Engineer: The target is steroid Delta-isomerase from Actinomycetes: MPTHEEIEKIVRRYLSAAAMGTGEEIADLYSPEATVEDPVGTPAHVGRDQIVEFYQSVRGGEREIELLTLRIAANTAAFHFRVTTKIDDTTVVVEPIDVMTFDDDARIVSMKAIWSPSDLQTQG

The starting binder is a nanobody: QVQLVESGGGLVQAGGSLRLSCAASGFTISDYIAGWYRQAPGKQRELVAAIAPRGSTNYADFVKGRFTISRGNAKNTVYLQMNSLSVEDTAVYYCATYRFLGSLIGGEEYWGQGTQVTVSS

The predicted pose of the binder on its target:
């Protein structure tokens, strides 16, 4: 079972890759047979090929990321963070809560992003 | 099969009012951030107002309380009530919607064809 410190390092690496890295860097944090459900309630992306495809559009500098709260227990992390994306002249904000589980090598095995379309906000 | 159709534009005298409508088909507009944009000749397109699914709103500074964005979810429509119009408000007004496909993944963006608003002095 990975340590609290190992899990926190991966969570922060995930957020850093989301803000400044690439979709492939994000995908590399997952185990080969991992699942991603984002948002929860939509079909999961299963395994590396689907996860790579899901993140393929991510480019560094296209969004701002702020970690608000992180909690870690056993092999699980839950964290609340803010994603700010500029689309045309409109700023769109969502504040998901992600729940990740990790294997013994501290790779993400399951990721569930808890947010709904109704949580989207605009910022003036 | 997805469509946004603006209506309600036209010619109005300064000080007058217009109400723009943006009717959506092929998707549920209440699941999207919806916005009104405008473009005057020779200028860049600029945000006028936006409304989020749960009702939070954002207005450009030049609106100065004169315009109100709202939605009629039963009619799958977003509105822009424009009061106290001036010549500087003359532009083509566009409706647009945005949705994320994932928390990090930008999403579907739909635009209408625009409706002309002309304010005469």
């Amino acid at each position: 079972m990975p340590t609290h410190e190992e899990i926190e390092k991966i969570v922060r690496r995930y957020l850093s890759a989301a803000a400044m890295g690439t979709g492939e860097e994000i995908a590399d944090l997952y185990s080969p047979e991992a699942t991603v459900e984002d948002p929860v309630g939509t079909p999961a992306h299963v395994g590396r090929d689907q996860i790579v495809e899901f993140y393929q559009s991510v480019r560094g500098g296209e969004r701002e990321i702020e970690l608000l709260t992180l909690r870690i227990a056993a092999n699980t992390a839950a964290f609340h963070f803010r994603v700010t994306t500029k689309i045309d002249d409109t700023t769109v904000v969502v504040e998901p809560i992600d729940v990740m589980t990790f294997d013994d090598d501290a790779r993400i095995v399951s990721m569930k992003a808890i947010w709904s379309p109704s949580d989207l906000q605009t910022q003036g | 099969q997805v469509q946004l159709v603006e209506s309600g534009g036209g010619l109005v005298q300064a000080g007058g009012s217009l109400r723009l409508s943006c009717a959506a088909s092929g998707f549920t507009i209440s699941d999207y951030i919806a916005g009104w944009y405008r473009q005057a000749p020779g200028k860049q397109r600029e945000l006028v107002a936006a409304i989020a699914p749960r009702g939070s709103t954002n207005y450009a500074d030049f609106v100065k309380g004169r315009f109100t964005i709202s939605r009629g979810n039963a009619k799958n429509t977003v509105y822009l009530q424009m009061n106290s119009l001036s010549v500087e408000d003359t532009a083509v007004y566009y409706c647009a919607t945005y949705r994320f496909l994932g928390s990090l993944i930008g999403g579907e963006e739909y635009w209408g064809q625009g409706t002309q608003v002309t304010v005469s002095s």

How does it sit?

Analyst: Every structure and outcome here is a computed prediction, not an assay measurement. Numbering is sequential along each chain rather than by antibody convention.

In the binder's CDR3, Ser103 hydrogen-bonds to target Asp38, while Phe100, Leu104 and Ile105 meet hydrophobic side chains. CDR2 follows the target's C-terminal stretch, Pro117 to Gly124. Ile33 in CDR1 rests against target Val92, Leu120 and Gln121, and the framework meets target Asp89 and Thr90.

Engineer: Going by predicted binding, would I regret ordering D31F with A52I?

Analyst: Probably; predicted binding gets worse. Asp31 grazes target Pro117 and Leu120, and Phe31 only Pro117. Ile52 keeps alanine's contact with target Gln121 and adds Thr122, but binder Ile105 loses target Tyr55. Neither mutation can be blamed alone.

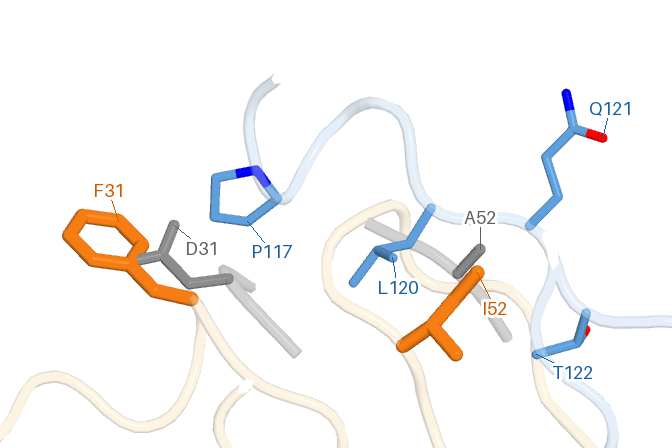
A52I and D31F beside target Pro117, Leu120, Gln121 and Thr122, with old side chains gray, new ones orange and target residues blue. The close-ups each come from a single predicted structure, whose polar contacts are dashed; only those that persist from model to model count as bonds in the text.

Engineer: Is predicted binding increased, decreased or unchanged by S56T?

Analyst: Essentially unchanged. Ser56 brushes target Gln121 and Thr122, whereas Thr56 hydrogen-bonds to Gln121, and binder Ile33 gains target Thr122. These additions bring no clear benefit, so the parent sequence stays.

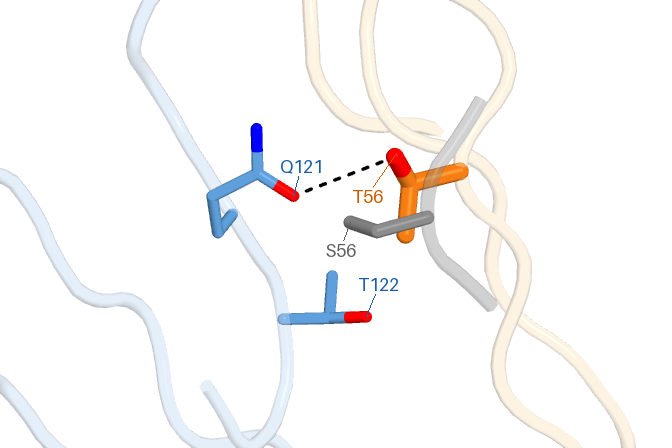
S56T beside target Gln121 and Thr122.

Engineer: Classify the A52G, Y98R design's predicted effect as affinity-enhancing, affinity-reducing or neutral.

Analyst: Affinity-reducing, as modelled. Without alanine's methyl group, position 52 loses target Gln121. Arg98 lies against target Ile87, as tyrosine does. The cost could come from the missing methyl, the missing ring or both.

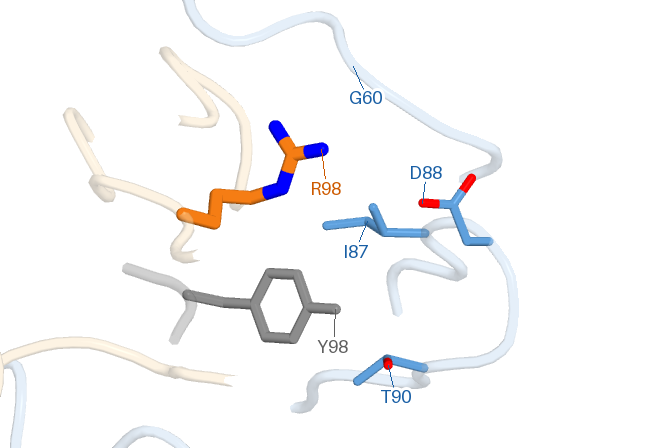
Y98R with target Gly60, Ile87, Asp88 and Thr90.

Engineer: Is F100Y a mutation I'd regret ordering?

Analyst: Probably; computed binding weakens. Phe100 sits among target Ile87, Val92, Trp115 and Leu120. Tyrosine loses Ile87, adds Val94 and hydrogen-bonds to Thr85. That bond may not repay the cost of taking a hydroxyl out of water into a largely nonpolar site.

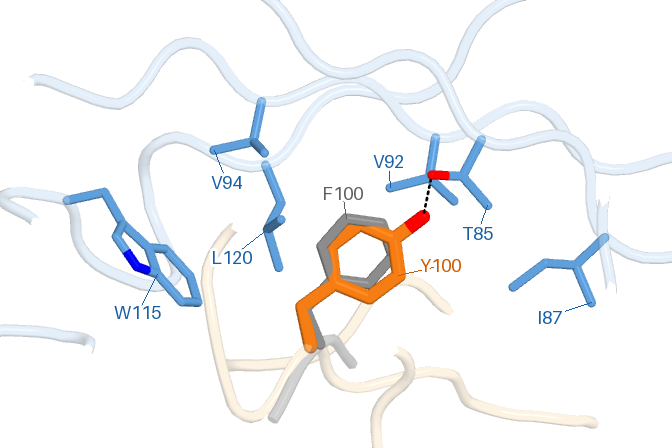
F100Y among target Thr85, Ile87, Val92, Val94, Trp115 and Leu120.

Engineer: Does L104G increase predicted binding, decrease it or leave it unchanged?

Analyst: It decreases predicted binding. Leu104 nestles against target Tyr14 and Ala18, while the glycine design cannot be placed reliably. Lost hydrophobic contact and a looser loop are plausible causes.

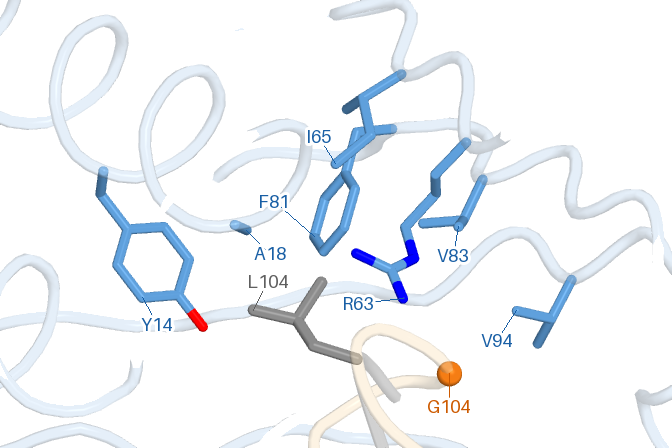
L104G with target residues including Tyr14, Ala18 and Val83.

Engineer: Is G106P predicted to be affinity-enhancing, affinity-reducing or neutral?

Analyst: Affinity-enhancing in the prediction, so it joins the parent sequence. Gly106 has no stable contact, and proline only skims target Thr85 and Ile87. So little contact suggests that proline may help by restraining CDR3.

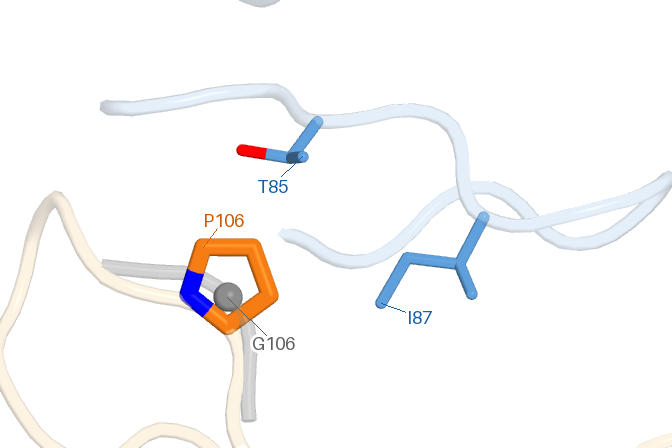
G106P beside target Thr85 and Ile87.

Engineer: Would I regret ordering I33W on that parent sequence?

Analyst: Very likely; predicted binding gets far worse. Ile33 fits against target Val92 and Leu120, but with tryptophan no dependable arrangement emerges. Its double ring may be too bulky here.

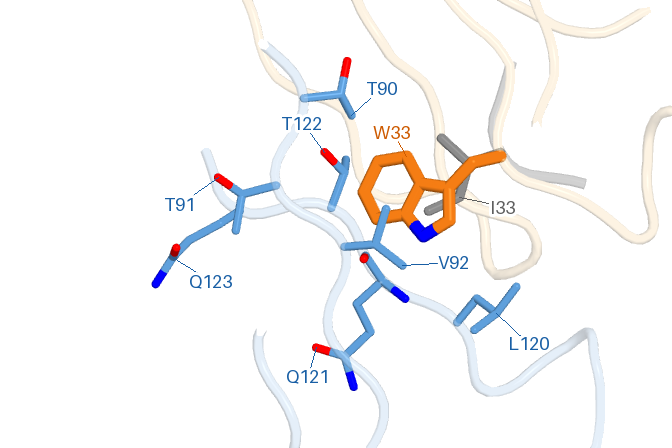
I33W, laid onto the earlier design's pose, near target Val92, Leu120 and Gln121.

Engineer: Classify the effect of I33P with G102H on predicted binding.

Analyst: Greatly decreased. In the parent sequence, Ile33 meets target Val92 and Leu120, and Gly102 grazes target Asp38, Phe54 and Trp115. The new design's placement is uncertain. Proline could distort the backbone or histidine could crowd the site, but their effects cannot be separated.

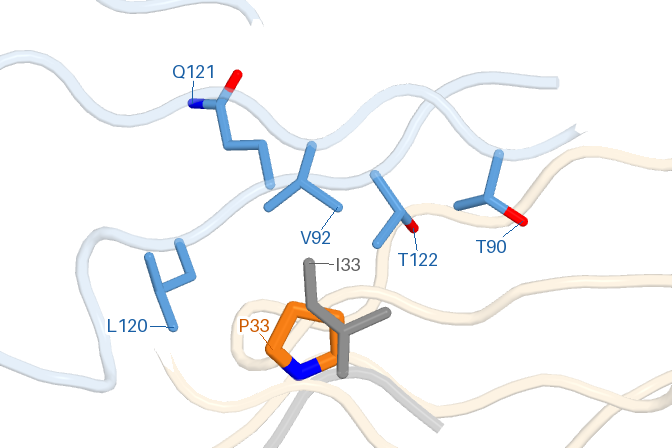
I33P near target Thr90, Val92, Leu120, Gln121 and Thr122.

Engineer: With Pro106 present, how would you class S56T for predicted affinity?

Analyst: About neutral. Here Ser56 hydrogen-bonds to the backbone of target Thr122, while threonine only brushes Gln121 and Thr122. That bond seems to matter little, and serine stays.

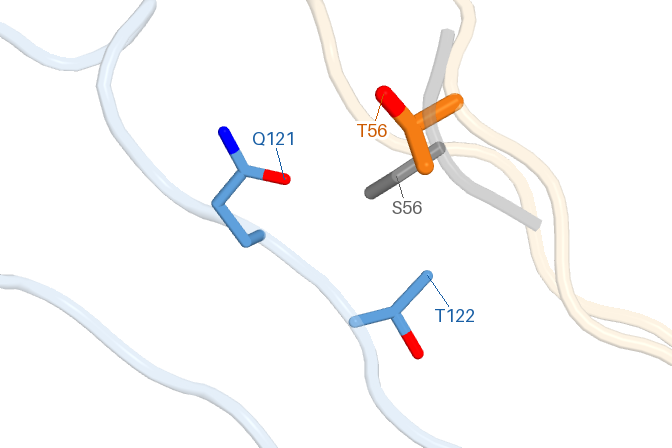
S56T with target Gln121 and Thr122.

Engineer: Is R54S something I'd regret ordering?

Analyst: No, it improves predicted binding and enters the parent sequence. Arg54 hydrogen-bonds to target Ser118 and forms a salt bridge with Asp119. Ser54 instead bonds to the backbone of target Leu120, including a backbone-to-backbone hydrogen bond. Binder Pro53 loses target Ser118, while binder Ala52 gains target Thr122. The smaller residue may let CDR2 settle along the target's main chain, outweighing the lost charge pair.

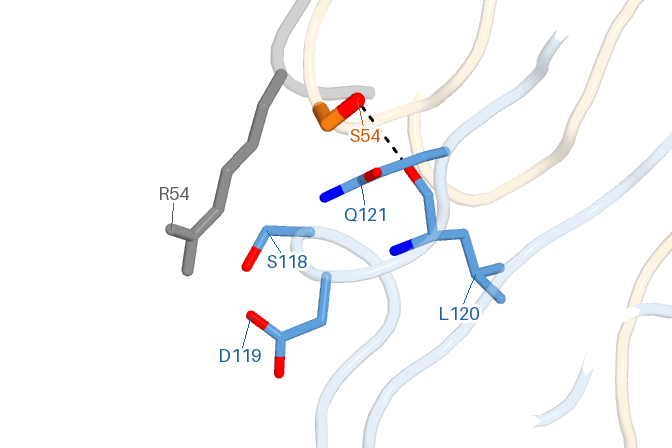
R54S beside target Ser118, Asp119, Leu120 and Gln121.

Engineer: Does predicted binding rise, fall or hold with L101R?

Analyst: It holds about level, so leucine stays. Both side chains make only glancing contact with target Asp38, Pro39 and Phe54, which probably explains why a charge is tolerated.

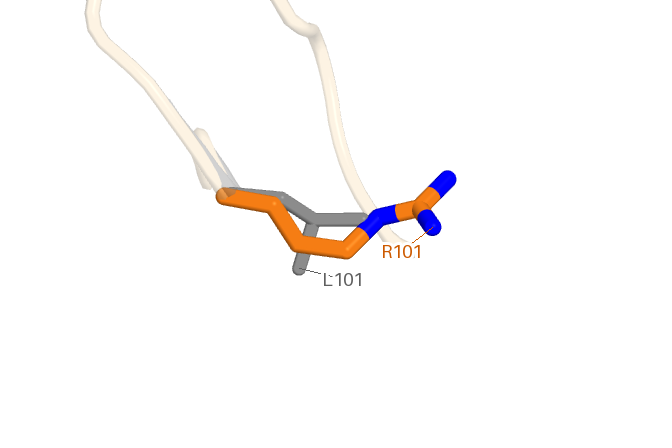
L101R, with no target residue close enough to be drawn.

Engineer: Is the I33Y design expected to enhance affinity, reduce it or be neutral?

Analyst: It is expected to reduce affinity sharply. Ile33 now rests on target Val92. Tyrosine keeps that contact, adds Leu120 and Gln121, and hydrogen-bonds to the Gln121 backbone. Those gains don't explain the drop, though a ring may suit this space poorly.

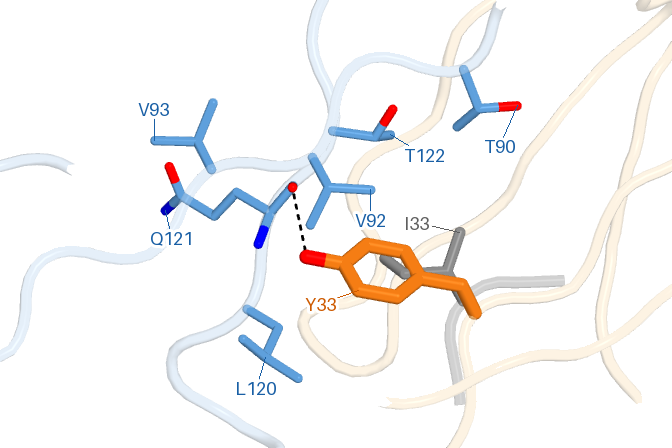
I33Y near target Val92, Leu120, Gln121 and Thr122.

Engineer: Would I regret ordering A52D with S56K?

Analyst: Probably; modelled binding gets worse. Ala52 lies against target Gln121 and Thr122, while aspartate keeps Gln121 and bonds to the Thr122 backbone. Lys56 loses serine's bond to that backbone. Hydrogen bonds from binder Ser54 to target Leu120 and from binder Asn58 to target Gln123 also disappear, although binder Leu47 gains one to target Asp89. Together the mutations appear to unsettle CDR2.

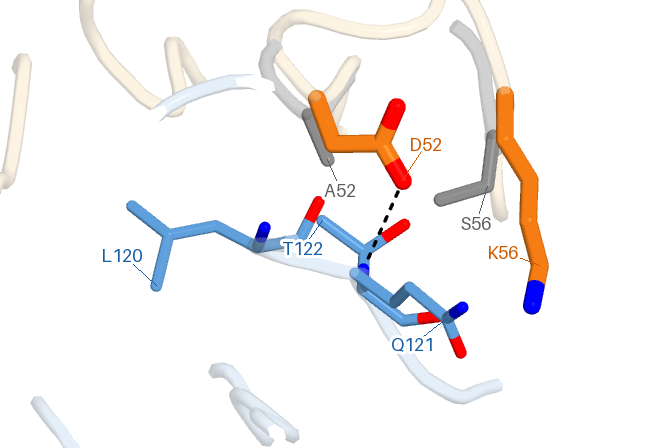
A52D and S56K beside target Leu120, Gln121 and Thr122.

Engineer: Classify predicted binding with I33H as increased, decreased or unchanged.

Analyst: Decreased, by a lot. Histidine retains isoleucine's contact with target Val92, adds Leu120 and Thr122, and bonds to the Gln121 backbone. Target Thr90 gains contact with binder Leu47 but loses its hydrogen bond to binder Tyr37. Accommodating a polar ring may disturb the neighboring interface.

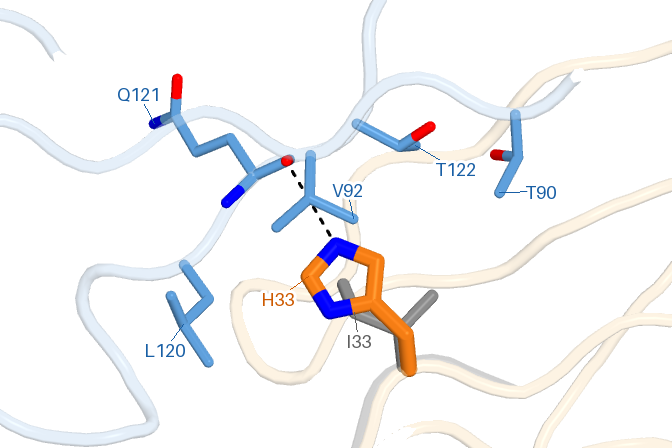
I33H near target Thr90, Val92, Leu120, Gln121 and Thr122.

Engineer: Is F100M with P106I predicted to be affinity-enhancing, affinity-reducing or neutral?

Analyst: Affinity-enhancing, as computed, and both mutations are kept. Phe100 contacts target Thr85, Ile87 and Val92 in the parent sequence, whereas methionine meets Trp115 and Leu120. Ile106 presses against target Thr85 and Ile87, which proline only skims. Binder Asn58 loses contacts with target Gln123 and Gly124. The new side chains may cover the hydrophobic surface better between them, but neither earns separate credit.

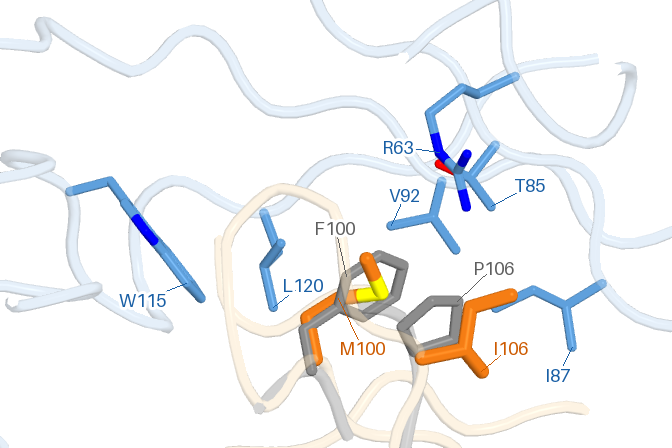
F100M and P106I among target Arg63, Thr85, Ile87, Val92, Trp115 and Leu120.

Engineer: Which design comes out best overall?

Analyst: The one carrying R54S, F100M and G106I relative to the start. Its predicted binding is far better than the starting design's, and its interface is modelled with confidence.

Its sequence is: QVQLVESGGGLVQAGGSLRLSCAASGFTISDYIAGWYRQAPGKQRELVAAIAPSGSTNYADFVKGRFTISRGNAKNTVYLQMNSLSVEDTAVYYCATYRMLGSLIIGEEYWGQGTQVTVSS

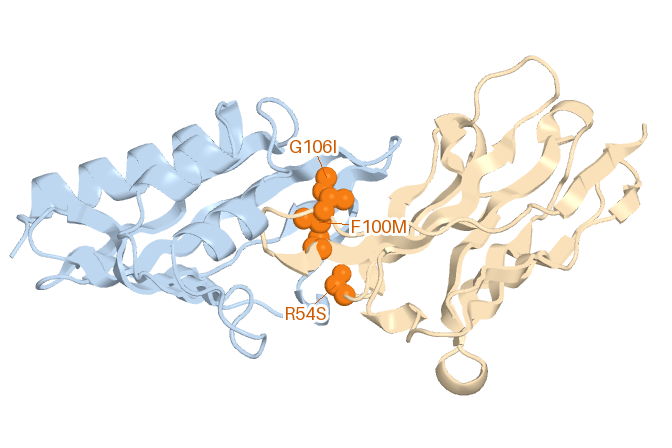
The final complex, with the target pale blue, the binder pale orange and side chains that differ from the start as orange spheres.

Engineer: What does this target want from a binder?

Analyst: The predictions favor nonpolar CDR3 side chains: Met100 against target Trp115 and Leu120, Leu104 against Ala18 and Val83, Ile105 against Phe54 and Tyr55, and Ile106 against Thr85 and Ile87. Binder Ser103 adds hydrogen bonds to target Asp38, and binder Tyr37 and Tyr98 to target Asp88, though their individual worth is untested.

They also favor aliphatic Ile33 against target Val92, and small CDR2 residues along the target's C-terminal stretch: alanine at 52, serine at 54, and serine or threonine at 56.

On the binder, they argue most strongly against aromatic rings at 33, and also against tyrosine at 100 and glycine at 104. Every design replacing Ala52 fares worse, although each carries a second mutation. Throughout, an extra contact or hydrogen bond is no guarantee of better predicted binding.